# Side-chain substitutions in a minibinder against ribosome-binding factor A

The site considered here on bacterial ribosome-binding factor A poses a mixed chemical problem. Its strands present aliphatic and small hydroxyl-bearing side chains, while nearby helices and loops intersperse hydrophobic groups with charges. A binder must cover the nonpolar surface while leaving the polar groups either hydrated or suitably paired. All structures and outcomes described here are computational predictions, not measurements.

Target sequence: MKYRKERLSNLIAEELSKLIVRELEFDGALVTITDVGISHDADFADVKFSVIPSTKAKEVSKIFDQNAGHLQRLLIRKLSMRSIPYIRFEYDPGLEKAQKVEKILLEEGVTEEPKEE

Starting binder sequence: MEEEERRKRRYRRYKRQYKLYLKLYNEIKKILEEDKSSLSEKEKEYLQKFANTLFYMARATLEAIKEEKQ

Predicted starting complex, target first:
């Protein structure tokens, strides 16, 4: 029974990452899923995400909130399951807490404009 | 805008995102290998975890690229 929840959270993380890449655009921000946890009663899947730069965190949170229902429906269809836990998005502030790390990543030009092709 | 043009724009976007995820992954790996940055052990642990998730995001983006080719 324990490994079923772990398998479900891993499946949600993998498939939801694919849906996020396809369905959403994050202007000037790089977004990563960092964790998926299934609640004790399996009613909810808490999806944690990080944002670079962290100053975009509120914008990204709004995009997730506005699209949560859409992503939920797509995930249900993709997994071919009768029901899955309700998806909740939660900002992971780990990068903000490690300000030195975020500064290094921003200096590497993670939001740099694409070069001419 | 035609449907084919929208597909081409998505394809270019995915390729750019893929390059960004890989670039960031490689830069993090360089930072961790050099060990000159005066990062704490906690900060190094976070960077290693973050590099792992960047790899997963790159893989997800590559799948999106493959699907747009069809």
């Amino acid at each position: 029974m324990k490994y079923r929840k772990e398998r479900l959270s891993n499946l949600i993380a993998e498939e939801l990452s694919k849906l996020i890449v396809r369905e959403l655009e994050f202007d000037g921000a790089l977004v990563t899923i960092t964790d998926v946890g299934i609640s004790h009663d399996a009613d909810f899947a808490d999806v944690k995400f990080s944002v670079i730069p962290s100053t975009k965190a509120k914008e990204v949170s709004k995009i997730f909130d506005q699209n949560a229902g859409h992503l939920q429906r797509l995930l249900i269809r993709k997994l071919s399951m009768r029901s899955i836990p309700y998806i909740r998005f939660e900002y992971d502030p780990g990068l903000e807490k490690a300000q030195k790390v975020e500064k290094i990543l921003l200096e590497e030009g993670v939001t740099e404009e694409p070069k001419e092709e | 805008m035609e449907e084919e043009e929208r597909r081409k724009r998505r394809y270019r976007r995915y390729k750019r995102q893929y390059k960004l995820y890989l670039k960031l992954y490689n830069e993090i790996k360089k930072i961790l290998e050099e060990d000159k940055s005066s990062l704490s052990e906690k900060e190094k642990e976070y960077l290693q975890k973050f590099a792992n998730t960047l790899f997963y995001m790159a893989r997800a983006t590559l799948e999106a690229i493959k699907e747009e080719k069809q």

The 70-residue binder meets the target with two helices. Each variant makes one substitution in the parent sequence, meaning the best design up to that point, and replaces it only if the modelled interface improves.

## 1. Ala64Ser

Ala64Ser leaves the modelled interface essentially unchanged. On binder helix 2, alanine only grazes target Val21 and Arg22, and serine is similarly peripheral to target Lys18 and Val21. The added hydroxyl finds no steady hydrogen-bond partner on the target, which may explain its lack of effect.

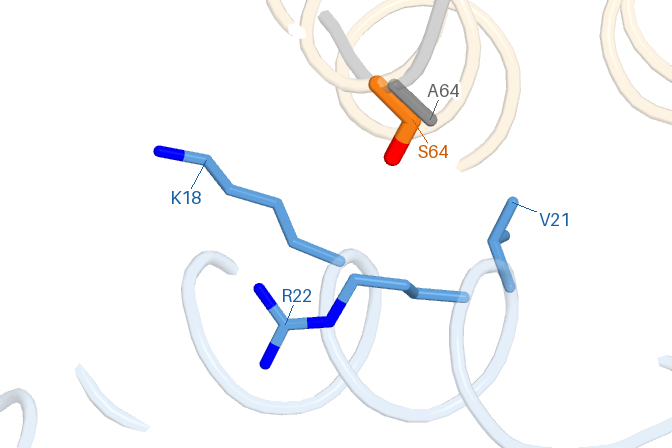
Ala64Ser beside target Lys18, Val21 and Arg22, with the old side chain in gray, the new one in orange and target residues in blue. These views use one predicted model apiece and draw its polar contacts as dashes; the description keeps to bonds found in a majority of the models.

## 2. Glu63Arg

With Glu63Arg, the modelled interface neither improves nor deteriorates appreciably. The helix 2 glutamate lies against target Lys18 and forms a salt bridge with it. Arginine pairs with target Glu14 instead but remains beside the positive lysine, so the charge reversal appears to exchange one ion pair for another without net benefit.

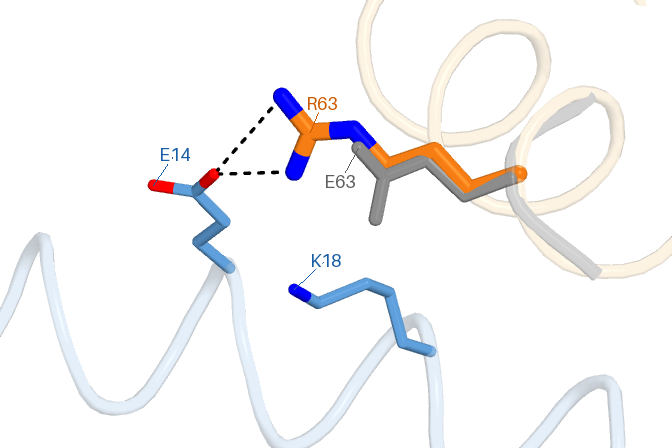
Glu63Arg with target Glu14 and Lys18.

## 3. Met57His

Met57His makes little difference to the modelled interface. Methionine on helix 2 covers target Ser17 and Thr32. Histidine keeps both contacts, reaches target Ile33, and hydrogen-bonds to the Ser17 side chain and Ile33 backbone. The cost of removing water from a polar ring may offset these bonds, and methionine stays.

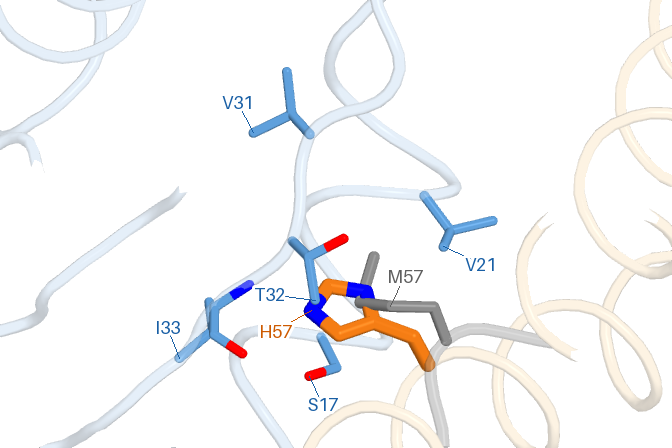
Met57His among target Ser17, Val21, Val31, Thr32 and Ile33.

## 4. Lys44Gln

Lys44Gln improves the modelled interface and enters the parent sequence. Neither residue at this helix 2 position contacts the target consistently. The binder shifts, bringing its Lys23 against target Glu108, while binder Ser38 and Leu39 release target Lys100 and binder Leu47 leaves target Val101. The benefit seems indirect, and these contacts do not explain it.

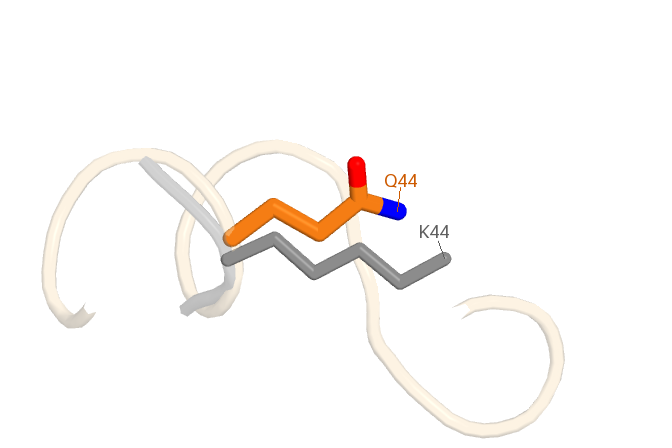
Lys44Gln, with the old binder superposed on the new pose and no target residue near enough to draw.

## 5. Tyr21Ala

On introducing Tyr21Ala, the modelled interface deteriorates. The helix 1 tyrosine rests on target Leu30 and Thr32 and hydrogen-bonds to the backbone of target Val31. Alanine makes no lasting contact, and the pose changes. Tyrosine probably anchors the binder to this strand by supplying both a broad ring and a hydroxyl.

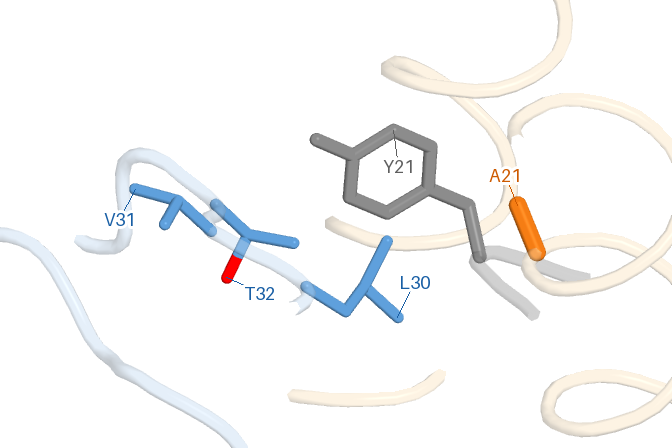
Tyr21Ala next to target Leu30, Val31 and Thr32.

## 6. Leu54Met

Leu54Met causes the modelled interface to deteriorate. Both side chains touch target Thr32, but elsewhere on helix 2, binder Thr53 loses a hydrogen bond to the target Ile33 backbone and binder Arg59 loses its salt bridge with target Glu14. Branched leucine may seat this helix better than the longer, more flexible methionine.

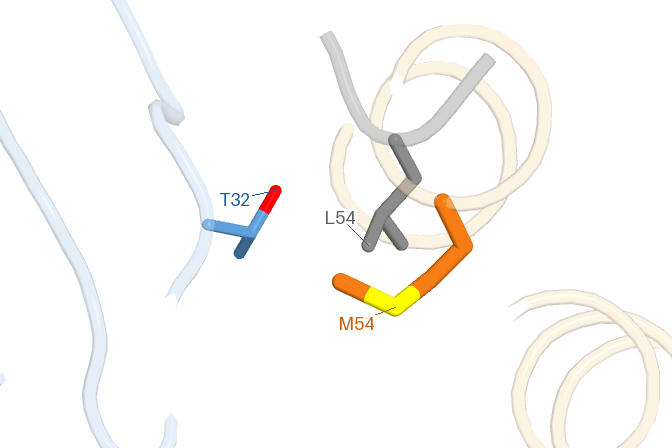
Leu54Met with target Thr32.

## 7. Ala60Asp

In the Ala60Asp variant, the modelled interface deteriorates. Alanine on helix 2 fits against target Ser17 and Lys18, whereas aspartate retains only the lysine contact and forms no salt bridge. A strongly hydrated carboxylate is probably ill suited to this close approach between helices, where a methyl group fits easily.

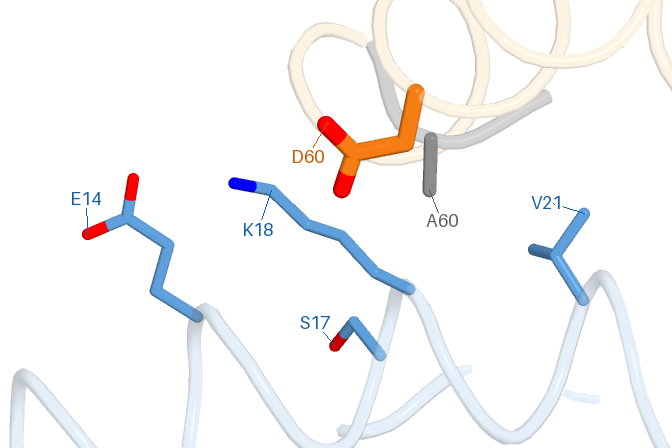
Ala60Asp near target Glu14, Ser17, Lys18 and Val21.

## 8. Leu24Lys

Leu24Lys yields a modelled interface comparable to that of the parent sequence. The helix 1 leucine contacts target Val101. In a shifted pose, lysine lies along target Leu30 and Leu105 and hydrogen-bonds to the latter's backbone. Its methylene chain can plausibly stand in for a hydrophobic residue, although gains may be balanced by losses such as the salt bridge from binder Arg59 to target Glu14.

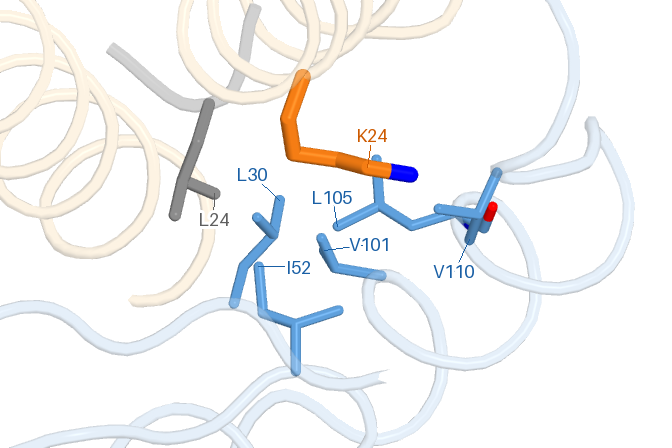
Leu24Lys among target Leu30, Ile52, Val101, Leu105 and Val110.

## 9. Phe50Tyr

With Phe50Tyr, the modelled interface improves, and the substitution joins Lys44Gln in the parent sequence. Phenylalanine on helix 2 sits over target Thr32 and Thr34. Tyrosine preserves these contacts, extends to target Ser50 and Leu95, and hydrogen-bonds to the serine. A ring with a polar tip appears to suit this hydroxyl-rich sheet, though the effects of packing and hydrogen bonding cannot be separated.

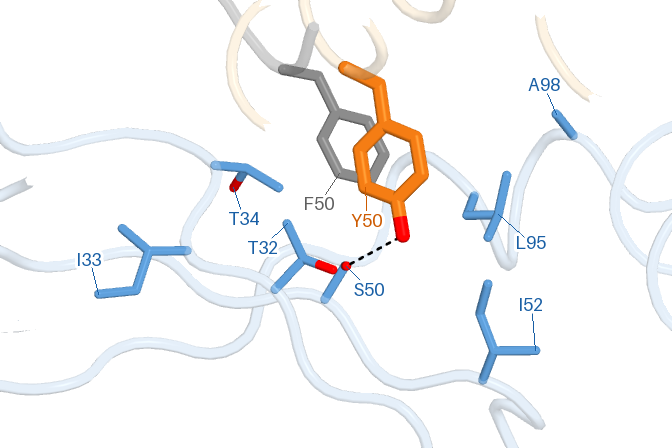
Phe50Tyr with target residues including Thr32, Thr34, Ser50 and Leu95.

## 10. Tyr46Leu

After Tyr46Leu, the modelled interface deteriorates. The helix 2 tyrosine spans target Asp92, Gly94 and Leu95, with hydrogen bonds to the aspartate and the Leu95 backbone. Leucine gives up all of these and touches target Val101 instead. Hydrophobicity alone seems insufficient at this junction of loop and helix, where polar groups are available for pairing.

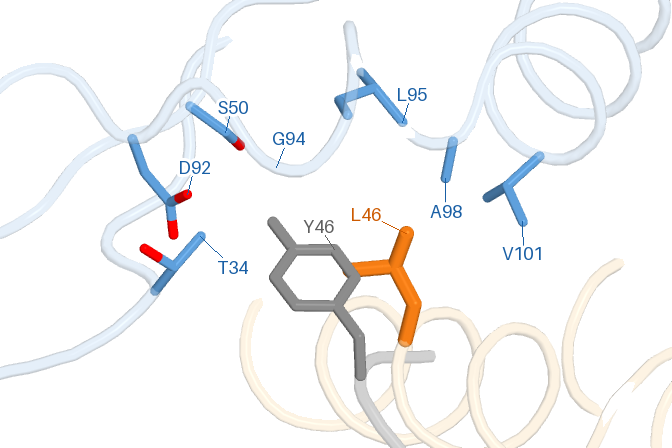
Tyr46Leu with target residues including Asp92, Gly94, Leu95 and Val101.

## 11. Lys36Arg

Lys36Arg has no appreciable effect on the modelled interface. Neither side chain, late in helix 1, engages the target steadily. The outcome is consistent with a charge-preserving exchange away from the contact surface.

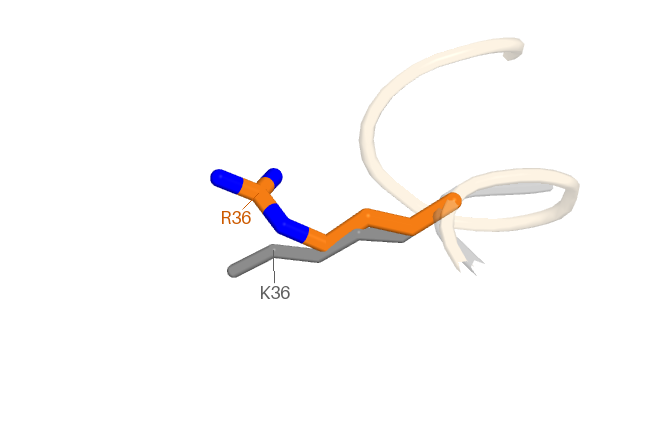
Lys36Arg, with no target residue close enough to show.

## 12. Ile28Phe

The modelled interface deteriorates with Ile28Phe. Isoleucine on helix 1 only brushes target Leu105, whereas phenylalanine settles against target Val101. Binder Asp35 gains a salt bridge with target Lys100, but binder Ala60 leaves target Ser17. The bulky ring may disturb how the helices sit, although the contacts give no clear explanation.

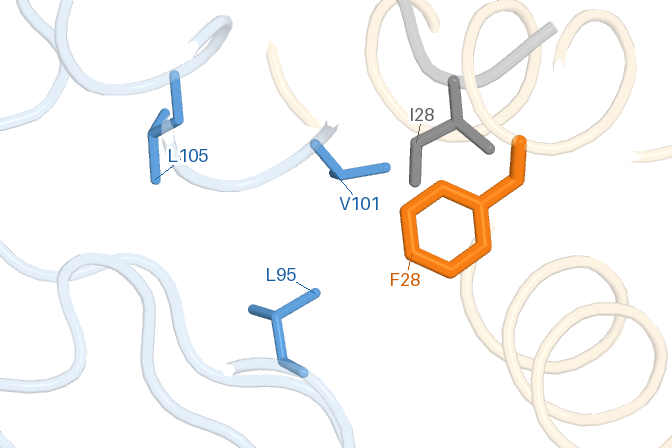
Ile28Phe near target Leu95, Val101 and Leu105.

## 13. Leu20Val

Leu20Val makes the modelled interface deteriorate sharply. Leucine on helix 1 rests on target Leu30, and valine keeps that contact while adding target Val110, so the contacts do not account for the loss. One possibility is that valine, being shorter and branched at its β-carbon, fills the space less well and supports the helix poorly.

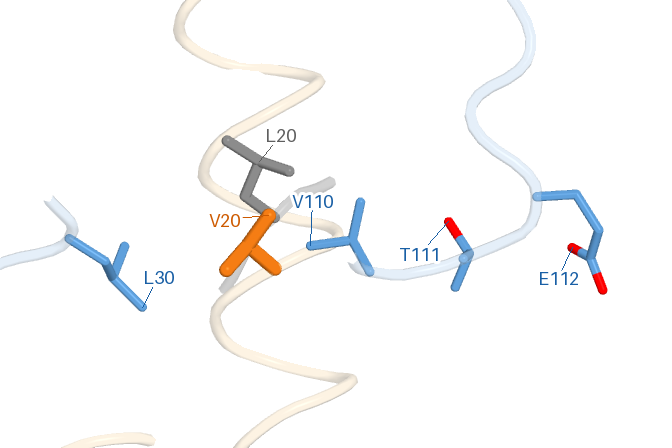
Leu20Val with target Leu30, Val110, Thr111 and Glu112.

## 14. Thr53Ala

Thr53Ala greatly improves the modelled interface and is carried forward. Both residues at this helix 2 position contact target Thr34. Elsewhere, binder Met57 reaches target Ile33, binder Leu20 meets target Val110, and binder Gln17 hydrogen-bonds to target Glu112. The smaller, helix-favoring alanine may let the binder settle more comfortably against the sheet. The gain comes despite the loss of a salt bridge from binder Lys49 to target Asp35 and of the hydrogen bond from binder Tyr50 to target Ser50, suggesting that neither is essential.

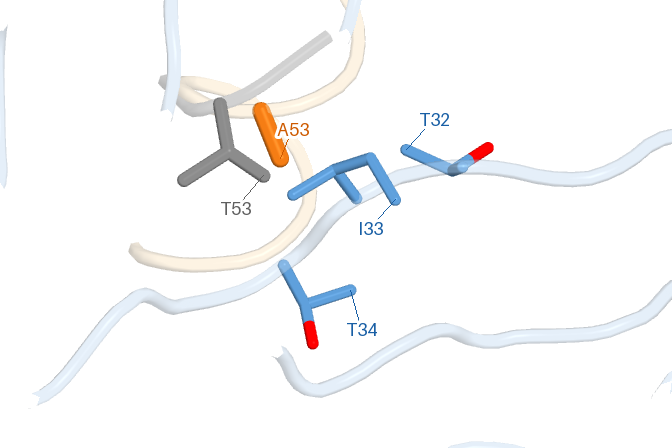
Thr53Ala beside target Thr32, Ile33 and Thr34.

## 15. Lys49Pro

With Lys49Pro, the modelled interface deteriorates. In the parent sequence, this helix 2 lysine now forms a salt bridge with target Asp92, while proline has no steady partner. Binder Arg16 also loses its ion pairs with target Glu112 and Glu113. Proline removes a charge and lacks the amide hydrogen that a regular helix uses, and either could contribute.

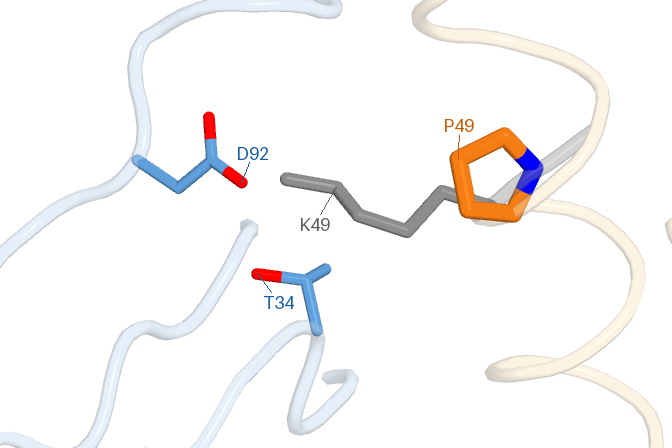
Lys49Pro with target Thr34 and Asp92.

## 16. Tyr14Pro

Tyr14Pro leads to a deterioration of the modelled interface. Tyrosine on helix 1 covers target Val21, which proline fails to engage. The neighboring binder Arg13 also loses its hydrogen bond to that valine's backbone. Both the missing ring and a distortion of the helix are plausible causes.

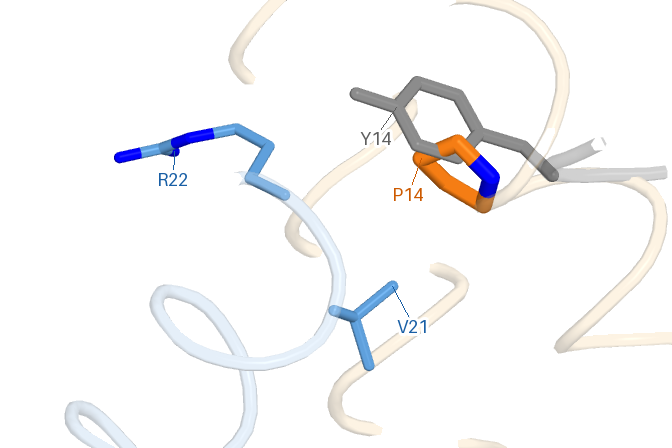
Tyr14Pro next to target Val21 and Arg22.

## 17. Glu67Asp

The modelled interface holds steady with Glu67Asp. Near the end of helix 2, either carboxylate forms a salt bridge with target Arg22. The long, flexible arginine can presumably accommodate a partner that is one methylene shorter.

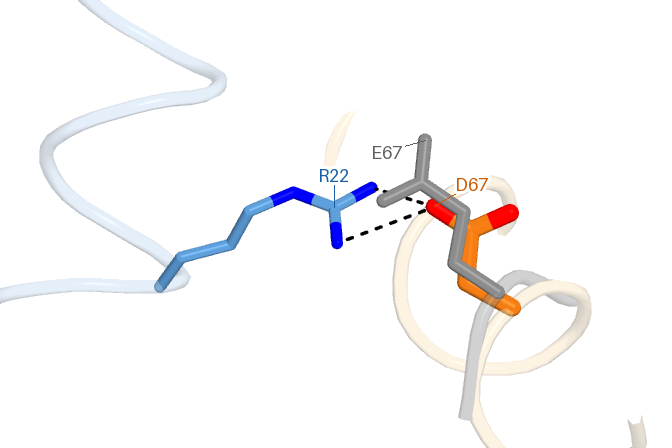
Glu67Asp with target Arg22.

## 18. Glu2Thr

Glu2Thr leaves the modelled interface much as it was. Neither residue at the start of helix 1 has a persistent target contact, which probably explains why removing the charge matters so little.

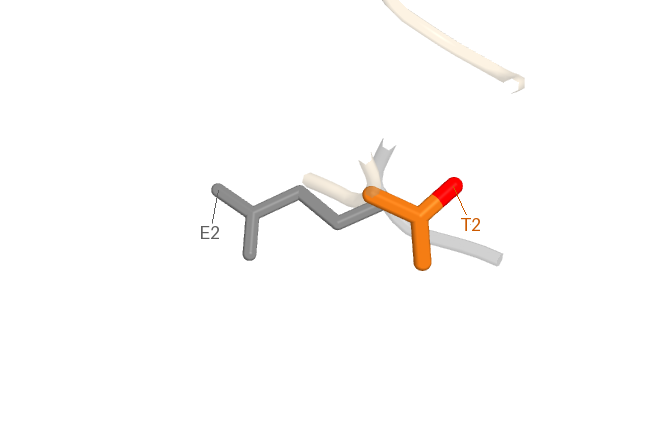
Glu2Thr, with no target residue near enough to draw.

## The final design

The best design overall is variant 14, which combines Lys44Gln, Phe50Tyr and Thr53Ala. Its modelled interface is greatly improved over that of the starting binder and is predicted with confidence.

Final binder sequence: MEEEERRKRRYRRYKRQYKLYLKLYNEIKKILEEDKSSLSEKEQEYLQKYANALFYMARATLEAIKEEKQ

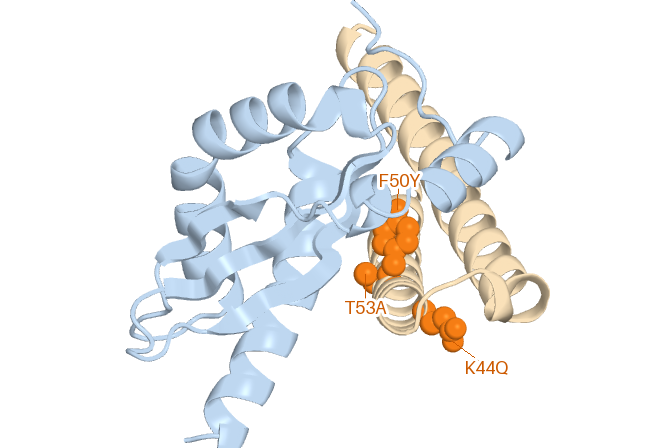
The whole final complex, with the target in pale blue, the binder in pale orange and the side chains introduced by Lys44Gln, Phe50Tyr and Thr53Ala as orange spheres.

## What the target wants from a binder

The predictions favor tyrosines where nonpolar surface adjoins polar groups: binder Tyr21 on target Leu30 and Val31, binder Tyr46 on target Asp92, Gly94 and Leu95, and binder Tyr50 over target Thr32 and Thr34. They favor alanine at binder positions 53 and 60, where helix 2 meets the target's sheet and helix, respectively. Leucine is preferred to methionine at binder position 54 and strongly preferred to valine at position 20. Glutamine does better than lysine at position 44, for reasons that remain unclear.

Around this core, binder Arg13, Arg16, Lys49 and Arg59 pair with target carboxylates, while binder Glu63 and Glu67 pair with target Lys18 and Arg22. The last two binder positions tolerate substitutions that keep a salt bridge, and new hydrogen bonds from positions 24 and 57 bring no net gain. The predictions argue against proline at helical positions 14 and 49, aspartate at 60, phenylalanine at 28, and removal of the tyrosine rings at 21 and 46.